The target, a transcriptional repressor from Planctomycetia or possibly one domain of it: MPEVSISDAEWQVMNVVWDDEPITSQEIIGQLEDRCAWAPATVRTMLHRLVKKQVLAYEADGNRYVYRARAKRKDCIKQASSSFLERVFAGARGQLLAHFISGSKLTSAEITQLRQLLDQQEKKR

The starting antibody Fv, with each chain numbered sequentially: VH: QVQLKESGPGILQPSQTLSLTCSFSGFSLSNSVSLESWIRQPSGKGLEWLAHIIDEGITIYNPSLKSRLKISKDTSNNQVFLKITSVDTADTATYYCVQGEFKYWGQGTSVTVSS VL: DIVLTQSPGSLAVSLGQRATISCRASESLTDDGITALHWYQQKPGQPPKLLIYRASNRASGIPDRFSGSGSRTDFTLTINPVEADDVATYYCQQGFDLPITFGAGTKLEIK

A model of the two together, with the target as the first chain:
């Protein structure tokens, strides 16, 4: 799948789709009206943009369209995280990790989980 | 809490480019997903929607004016802009900056295109 | 484009009486319970002010003498009782389809 830039507003749409797919345009509009106060015309414009970008697909189900994501949430998160790392931290993964760790009050469970992840990374080297 | 203030040239001549600025207070364009719009109203007439901008990347234009319109946003300075190229007398109107489809309105700025 | 036809173009109503303003859409503005029709009040020299959103919901701070009703293509704004402060032009607006459009307005005057 080619690299595709997803805007913050388009992320709002994709999170609704990933959470509840297969999902109708009307269900998407209802949820986004609650979350973002967007009118139906605005939401439909965003759906068409995401279909054109090949991030969404739809099919007819009677008199309505049903949407599914073509891009997996994990892949989009990975791409966005890599882009953020390059733009903001100049690719310095250590600085990104230090920023989030130093800005957080971690529980003992979270510290244990982080240690396990670091141990897994060390084994892969 | 949200306040919007439009500014513009007041008067221009035909064929010039109209540049409008909307400055926000009580709301930060950098802190959330937001939708801003421009709407105009000729004196004694109805309302015409011109454009939406959502975040930095999504622009939506009225098709009747699309070739002449450019909406943009500078989140660091908390401002939204509209440009209209090749103006004529039909572009004479009060121009409103609007937030949240169409919950918050500025007071408007009057623009006259004189012959 | 979705055309919104307001009627009447103007009306004069006595204080304390009911004013009724109609907005008819050229296409349905309602899809499975979601209605994208809104009402605005505009007094001379002021920007429009949101009164009613999604056909029937009063915006914050709007007195309950303003009410909206209707669905699909036929919508009504009712002001009951009319007060002197209600002298204004009233617009309906649809957000169902692009381009976003407004009605031509209804001017309310006191007899």
């Amino acid at each position: 799948m080619p690299e595709v830039s997803i805007s913050d507003a388009e992320w709002q749409v994709m999170n609704v789709v990933w959470d509840d797919e297969p999902i109708t345009s009307q269900e998407i509009i209802g949820q986004l009206e609650d979350r973002c106060a967007w009118a139906p015309a605005t939401v439909r414009t965003m759906l068409h943009r995401l279909v054109k970008k090949q991030v969404l697909a739809y099919e007819a189900d009677g008199n309505r369209y049903v949407y599914r994501a073509r891009a997996k949430r994990k892949d989009c998160i990975k791409q966005a995280s890599s882009s953020f790392l390059e733009r903001v931290f100049a690719g310095a993964r250590g600085q990104l990790l230090a920023h989030f760790i130093s800005g957080s009050k971690l529980t003992s469970a979270e510290i244990t989980q982080l240690r396990q992840l670091l141990d897994q990374q060390e084994k892969k080297r | 809490q949200v306040q919007l203030k439009e500014s513009g040239p007041g008067i221009l001549q035909p064929s010039q480019t109209l540049s409008l600025t909307c400055s926000f207070s009580g709301f930060s364009l950098s802190n959330s997903v937001s939708l801003e719009s421009w709407i105009r109203q000729p004196s004694g007439k109805g309302l015409e929607w011109l454009a939406h901008i959502i975040d930095e990347g999504i622009t939506i234009y009225n098709p009747s004016l699309k070739s002449r319109l450019k909406i943009s946003k500078d989140t660091s300075n908390n401002q939204v802009f509209l440009k209209i190229t090749s103006v004529d007398t039909a572009d004479t109107a009060t121009y409103y900056c609007v937030q949240g489809e169409f919950k918050y309105w500025g007071q408007g700025t009057s623009v006259t295109v004189s012959s | 484009d979705i055309v919104l036809t307001q009627s009447p173009g103007s009306l004069a109503v006595s204080l304390g009486q009911r004013a009724t303003i109609s907005c008819r859409a050229s296409e349905s503005l309602t899809d499975d319970g979601i209605t994208a029709l809104h009402w605005y009040q505009q007094k001379p020299g002021q920007p429009p002010k949101l009164l009613i959103y999604r056909a029937s919901n009063r915006a914050s701070g709007i007195p309950d003498r303003f009410s909206g009703s209707g669905s699909r293509t036929d919508f009504t704004l009712t002001i009951n009782p009319v007060e002197a402060d209600d002298v204004a032009t009233y617009y309906c607006q649809q957000g169902f389809d692009l381009p976003i459009t407004f009605g031509a307005g209804t001017k309310l005057e006191i007899k």

The site is mostly helical, with a loop at target A37 to A39. The heavy chain covers target D8 to E10, W38, A39, T42 and the helix out to R49. The light chain meets target Q26, I29, P40 and A41, and forms salt bridges from light R54 to target E33 and light D97 to target R44. All structures and binding effects here come from prediction, not laboratory testing.

The first candidate combines E to I at heavy position 101, D to P at light 32 and L to I at light 98, and the predicted effect is strongly unfavorable. No reliable bound arrangement emerges. Isoleucine cannot make the hydrogen bonds of heavy E101 to target T42 and the A39 backbone, though either light mutation could also be responsible.

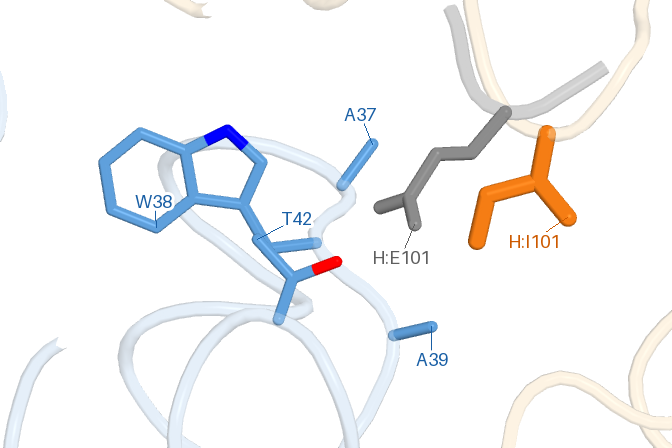
Heavy E to I at 101, overlaid on the earlier pose near target A37, W38, A39 and T42, with the old side chain gray, the new orange and the target blue. Each close-up shows one of several predicted models, with close polar atoms joined by dashes; the discussion ignores those that don't recur across predictions.

With V to G at heavy position 33 and L to M at light 98, the predicted interaction gains strength over the start. Heavy V33 lay against target D8, A9 and W38; glycine instead hydrogen-bonds to W38 through its backbone, while heavy S32 reaches target D8 and Q12. Light M98 keeps leucine's contact with target A41. Losing the valine may let the loop settle closer, but neither mutation is isolated. Both carry forward.

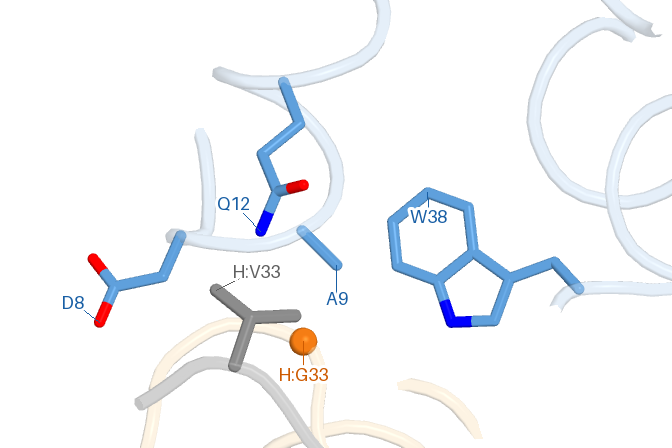
Heavy V to G at 33, with target D8, A9, Q12 and W38.

Relative to the best design so far, F to W at light position 96 makes a better predicted binder. The backbone hydrogen bond to target R44 persists, one to A41 drops out, and the indole rests on P40. Heavy D55 also gains contact with target D8. A broader ring plausibly covers the proline better, and the tryptophan stays.

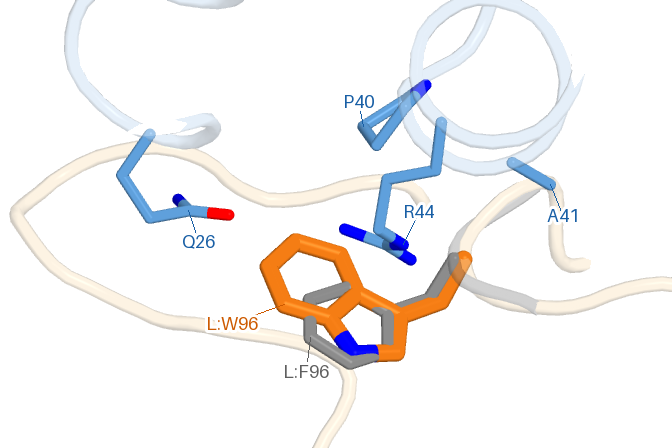
Light F to W at 96, with target Q26, P40, A41 and R44.

Changing D to V at heavy position 55, W to F at light 96 and M to F at light 98 severely hurts predicted binding. The model cannot place this candidate with confidence. Heavy D55 hydrogen-bonded to target S7 and the backbone of D8 and A9, which valine's side chain cannot do. Undoing the tryptophan probably adds to the cost.

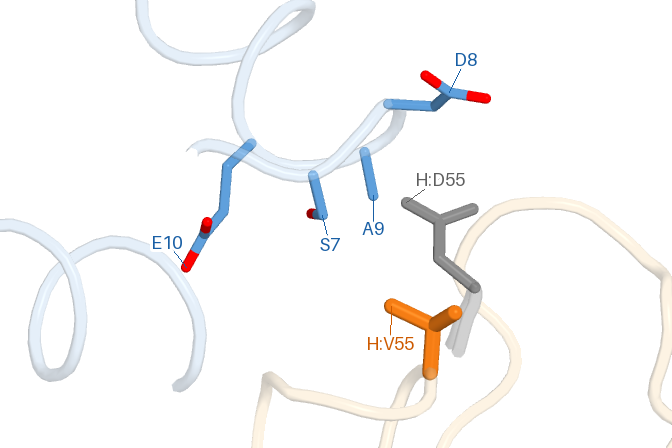
Heavy D to V at 55, with target S7, D8, A9 and E10.

With D to Y at heavy position 55 and W to M at light 96, predicted recognition is far poorer. Again there is no dependable pose. Aspartate suits the exposed backbone amides at the start of a helix, perhaps enough to offset the nearby charge of target D8. Tyrosine is a poor substitute for that role, but the lost light-chain ring confounds the comparison.

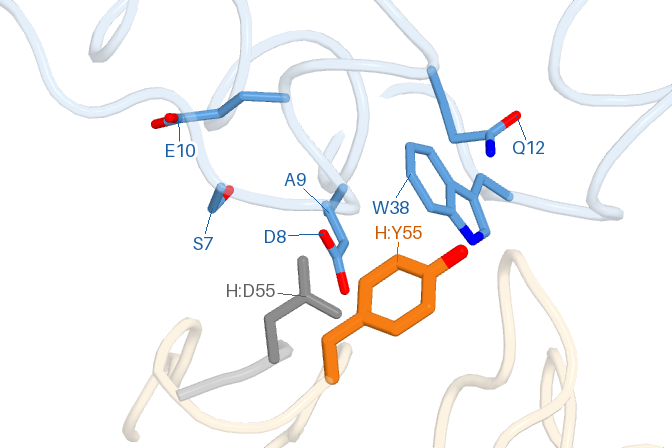
Heavy D to Y at 55, with target S7 to E10, Q12 and W38.

The model estimates that G to V at light position 95 greatly diminishes binding. Glycine made a backbone-to-backbone hydrogen bond with target A41. The candidate has no trustworthy pose, so contacts cannot explain why valine fares badly in this setting.

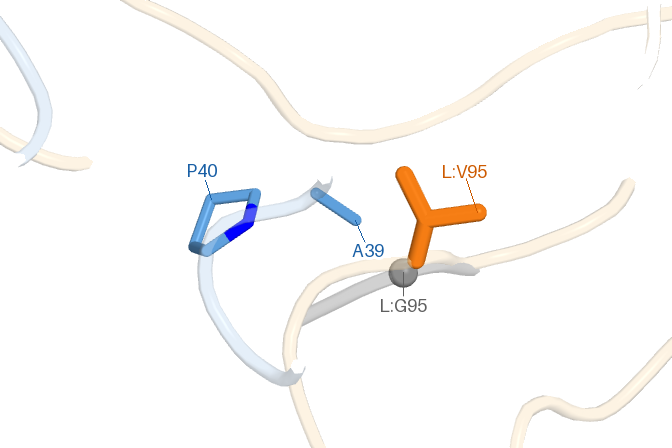
Light G to V at 95, overlaid on the earlier pose near target A39 and P40.

For E to L at heavy position 101, I to R at light 34 and M to Y at light 98, the prediction is strongly unfavorable. Leucine lies along target A37 to A39 without glutamate's hydrogen bonds. Arginine trades contact with target I29 for G30 and a salt bridge to E33, and tyrosine adds a hydrogen bond to target T42. Heavy D55 loses target S7. The new polar contacts apparently do not repay these losses.

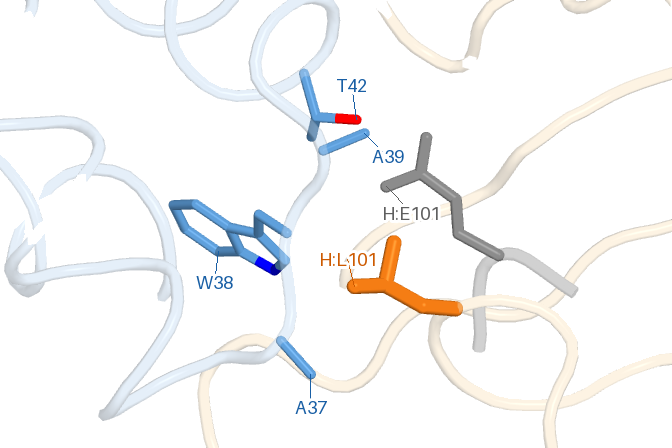
Heavy E to L at 101, with target A37, W38, A39 and T42.

After S to E at heavy position 32, the modelled interaction loses strength against the best design so far. Glutamate keeps the hydrogen bond to target Q12 but puts a negative charge beside target D8, a likely penalty. Light D31 and D32 gain salt bridges to target R64, while light R54 loses one to target D34, and heavy D55 and light M98 each lose some packing.

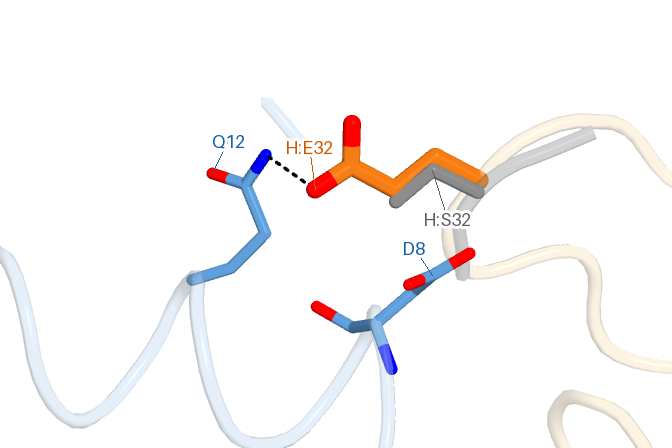
Heavy S to E at 32, with target D8 and Q12.

Together, I to L at heavy position 54 and G to E at heavy 57 make a better predicted binder. Isoleucine only grazed the patch formed by target A9, W38 and T42; leucine sits against all three, suggesting that its branching fits better. Glutamate reaches target S7, and heavy I58 gains target M46, although a few contacts elsewhere lapse. The pair carries forward with the credit shared.

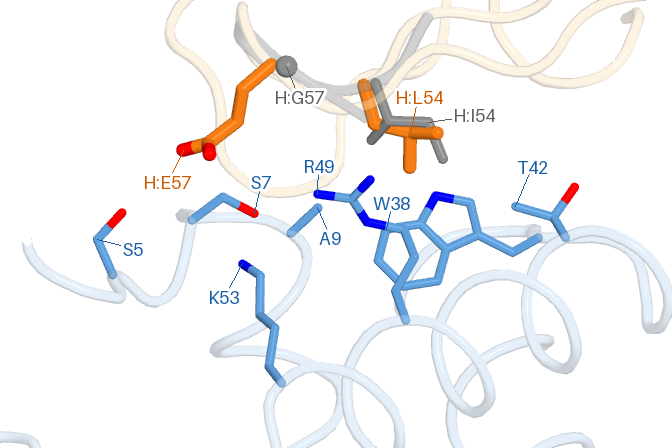
Heavy I to L at 54 and G to E at 57, with target S5, S7, A9, W38, T42, R49 and K53.

Changing E to D at heavy position 57 and E to N at heavy 101 badly hurts predicted binding. Aspartate scarcely reaches target S7. Asparagine bonds to the backbone of target A37 instead of to A39 and T42. Both side chains are shorter, so reach may matter, as may the charge lost at heavy 101.

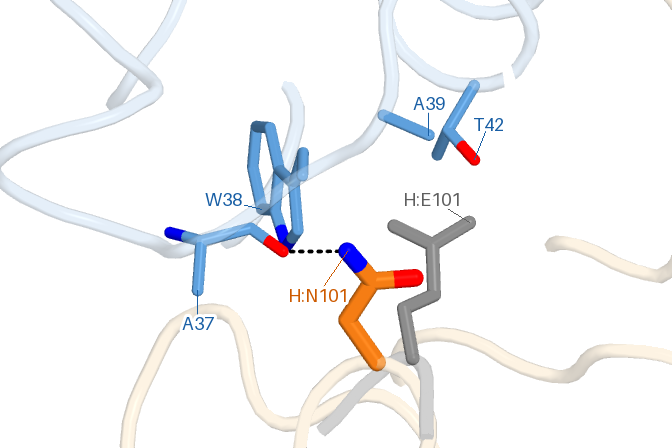
Heavy E to N at 101, with target A37, W38, A39 and T42.

With E to D at heavy position 56, L to V at light 29 and G to V at light 95, predicted recognition is better. The first two positions make no lasting target contact before or after. Light V95 keeps the backbone bond to target A41 and adds packing on A39. Heavy E101 gains target W38, and the heavy T59 backbone bonds to target R49 as heavy I58 leaves it. The same valine fared very poorly earlier, so its effect seems to depend on the accompanying mutations or those at heavy 54 and 57. All three are kept.

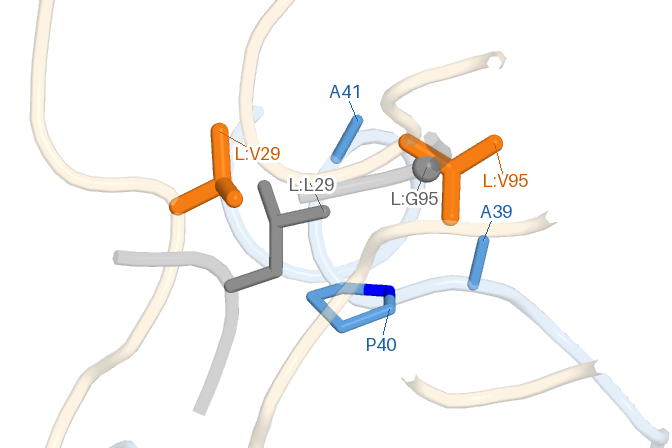
Light G to V at 95 and L to V at 29, with target A39, P40 and A41.

The model estimates that E to W at heavy position 57 sharply diminishes binding. Tryptophan still touches target S7 and removes a like charge near target E10, but heavy L35 loses target W38 and heavy L54 loses target T42. The bulky ring may disturb that central packing.

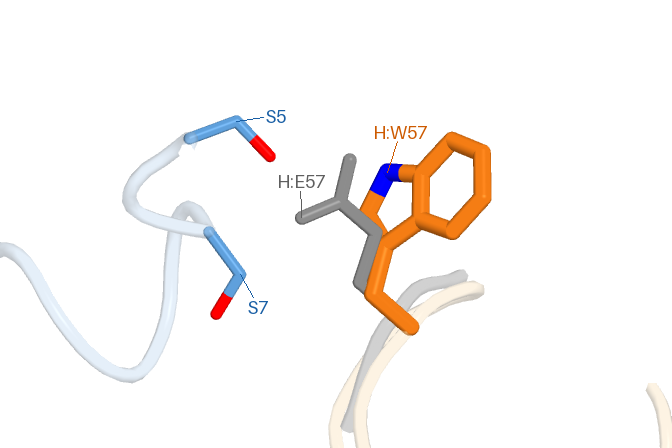
Heavy E to W at 57, with target S5 and S7.

For L to N at heavy position 54, the computed verdict is strongly unfavorable. No convincing complex forms. Leucine contacted target A9, W38, T42 and M46, and a similarly sized polar amide probably cannot satisfy this largely nonpolar patch.

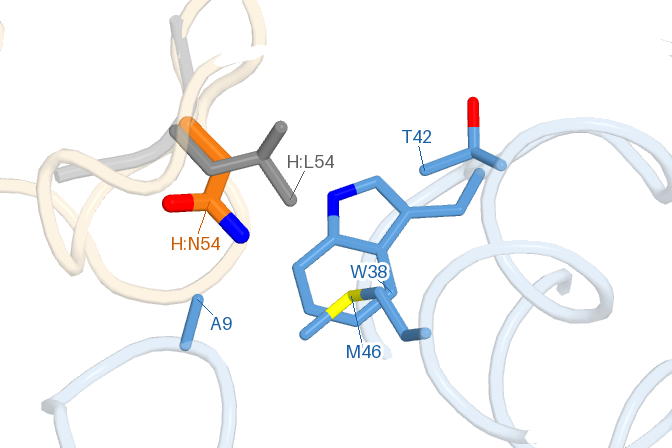
Heavy L to N at 54, overlaid on the earlier pose near target A9, W38, T42 and M46.

With D to N at light position 31 and W to I at light 96, the predicted interaction is far weaker than in the best design so far. Asparagine gives up the hydrogen bond to target Q26. Isoleucine retains target P40 and the backbone bond to R44, but loses packing on R44 and the backbone bond to A41. Heavy T59 also releases target R49. Either mutation could account for the drop.

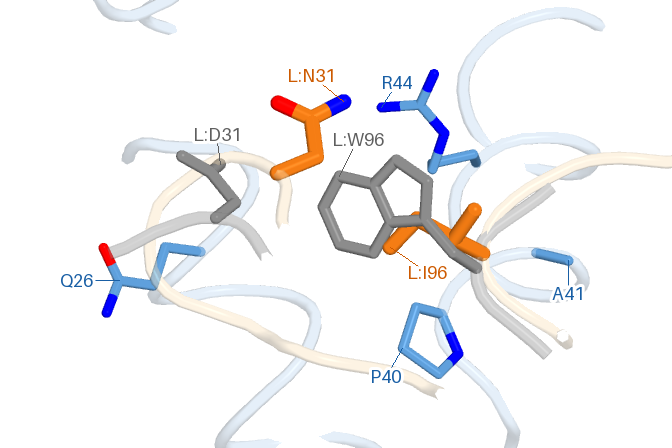
Light W to I at 96 and D to N at 31, with target Q26, P40, A41 and R44.

The best design overall carries heavy G33, L54, D56 and E57 with light V29, V95, W96 and M98. It has a confidently modelled interface and is predicted to bind far better than the start.

Its sequence: VH: QVQLKESGPGILQPSQTLSLTCSFSGFSLSNSGSLESWIRQPSGKGLEWLAHILDDEITIYNPSLKSRLKISKDTSNNQVFLKITSVDTADTATYYCVQGEFKYWGQGTSVTVSS VL: DIVLTQSPGSLAVSLGQRATISCRASESVTDDGITALHWYQQKPGQPPKLLIYRASNRASGIPDRFSGSGSRTDFTLTINPVEADDVATYYCQQVWDMPITFGAGTKLEIK

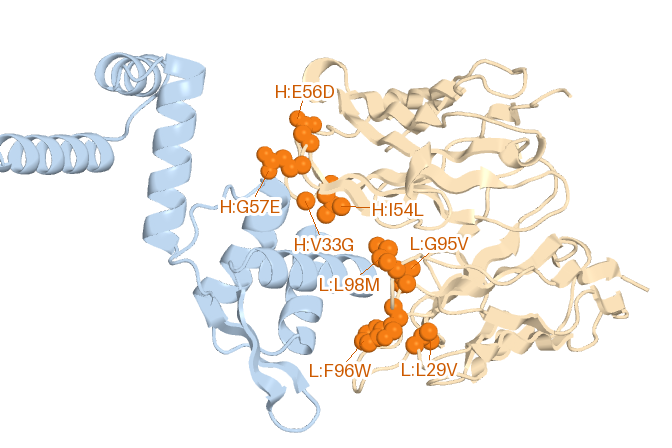
The final complex, target pale blue and binder pale orange, with side chains that differ from the start as orange spheres.

For this target, the predictions favor nonpolar packing ringed by well-placed hydrogen bonds. The clearest preferences, each backed by a single mutation, are leucine over asparagine at heavy 54 against target A9, W38, T42 and M46, and tryptophan over phenylalanine at light 96 against target P40. They also favor keeping heavy D55 at target S7 to A9 and heavy E101 at target A39 and T42, although these were only replaced alongside other mutations. Glycine at heavy 33, glutamate at heavy 57 and methionine at light 98 belong to favorable pairs, while valine at light 95 depends on context. The salt bridges from light R54 and D97 are present at both start and finish, but untested. The predictions argue against glutamate at heavy 32 beside target D8, a bulky ring at heavy 57, and combinations that sacrifice the hydrogen bonds of heavy 55 or 101.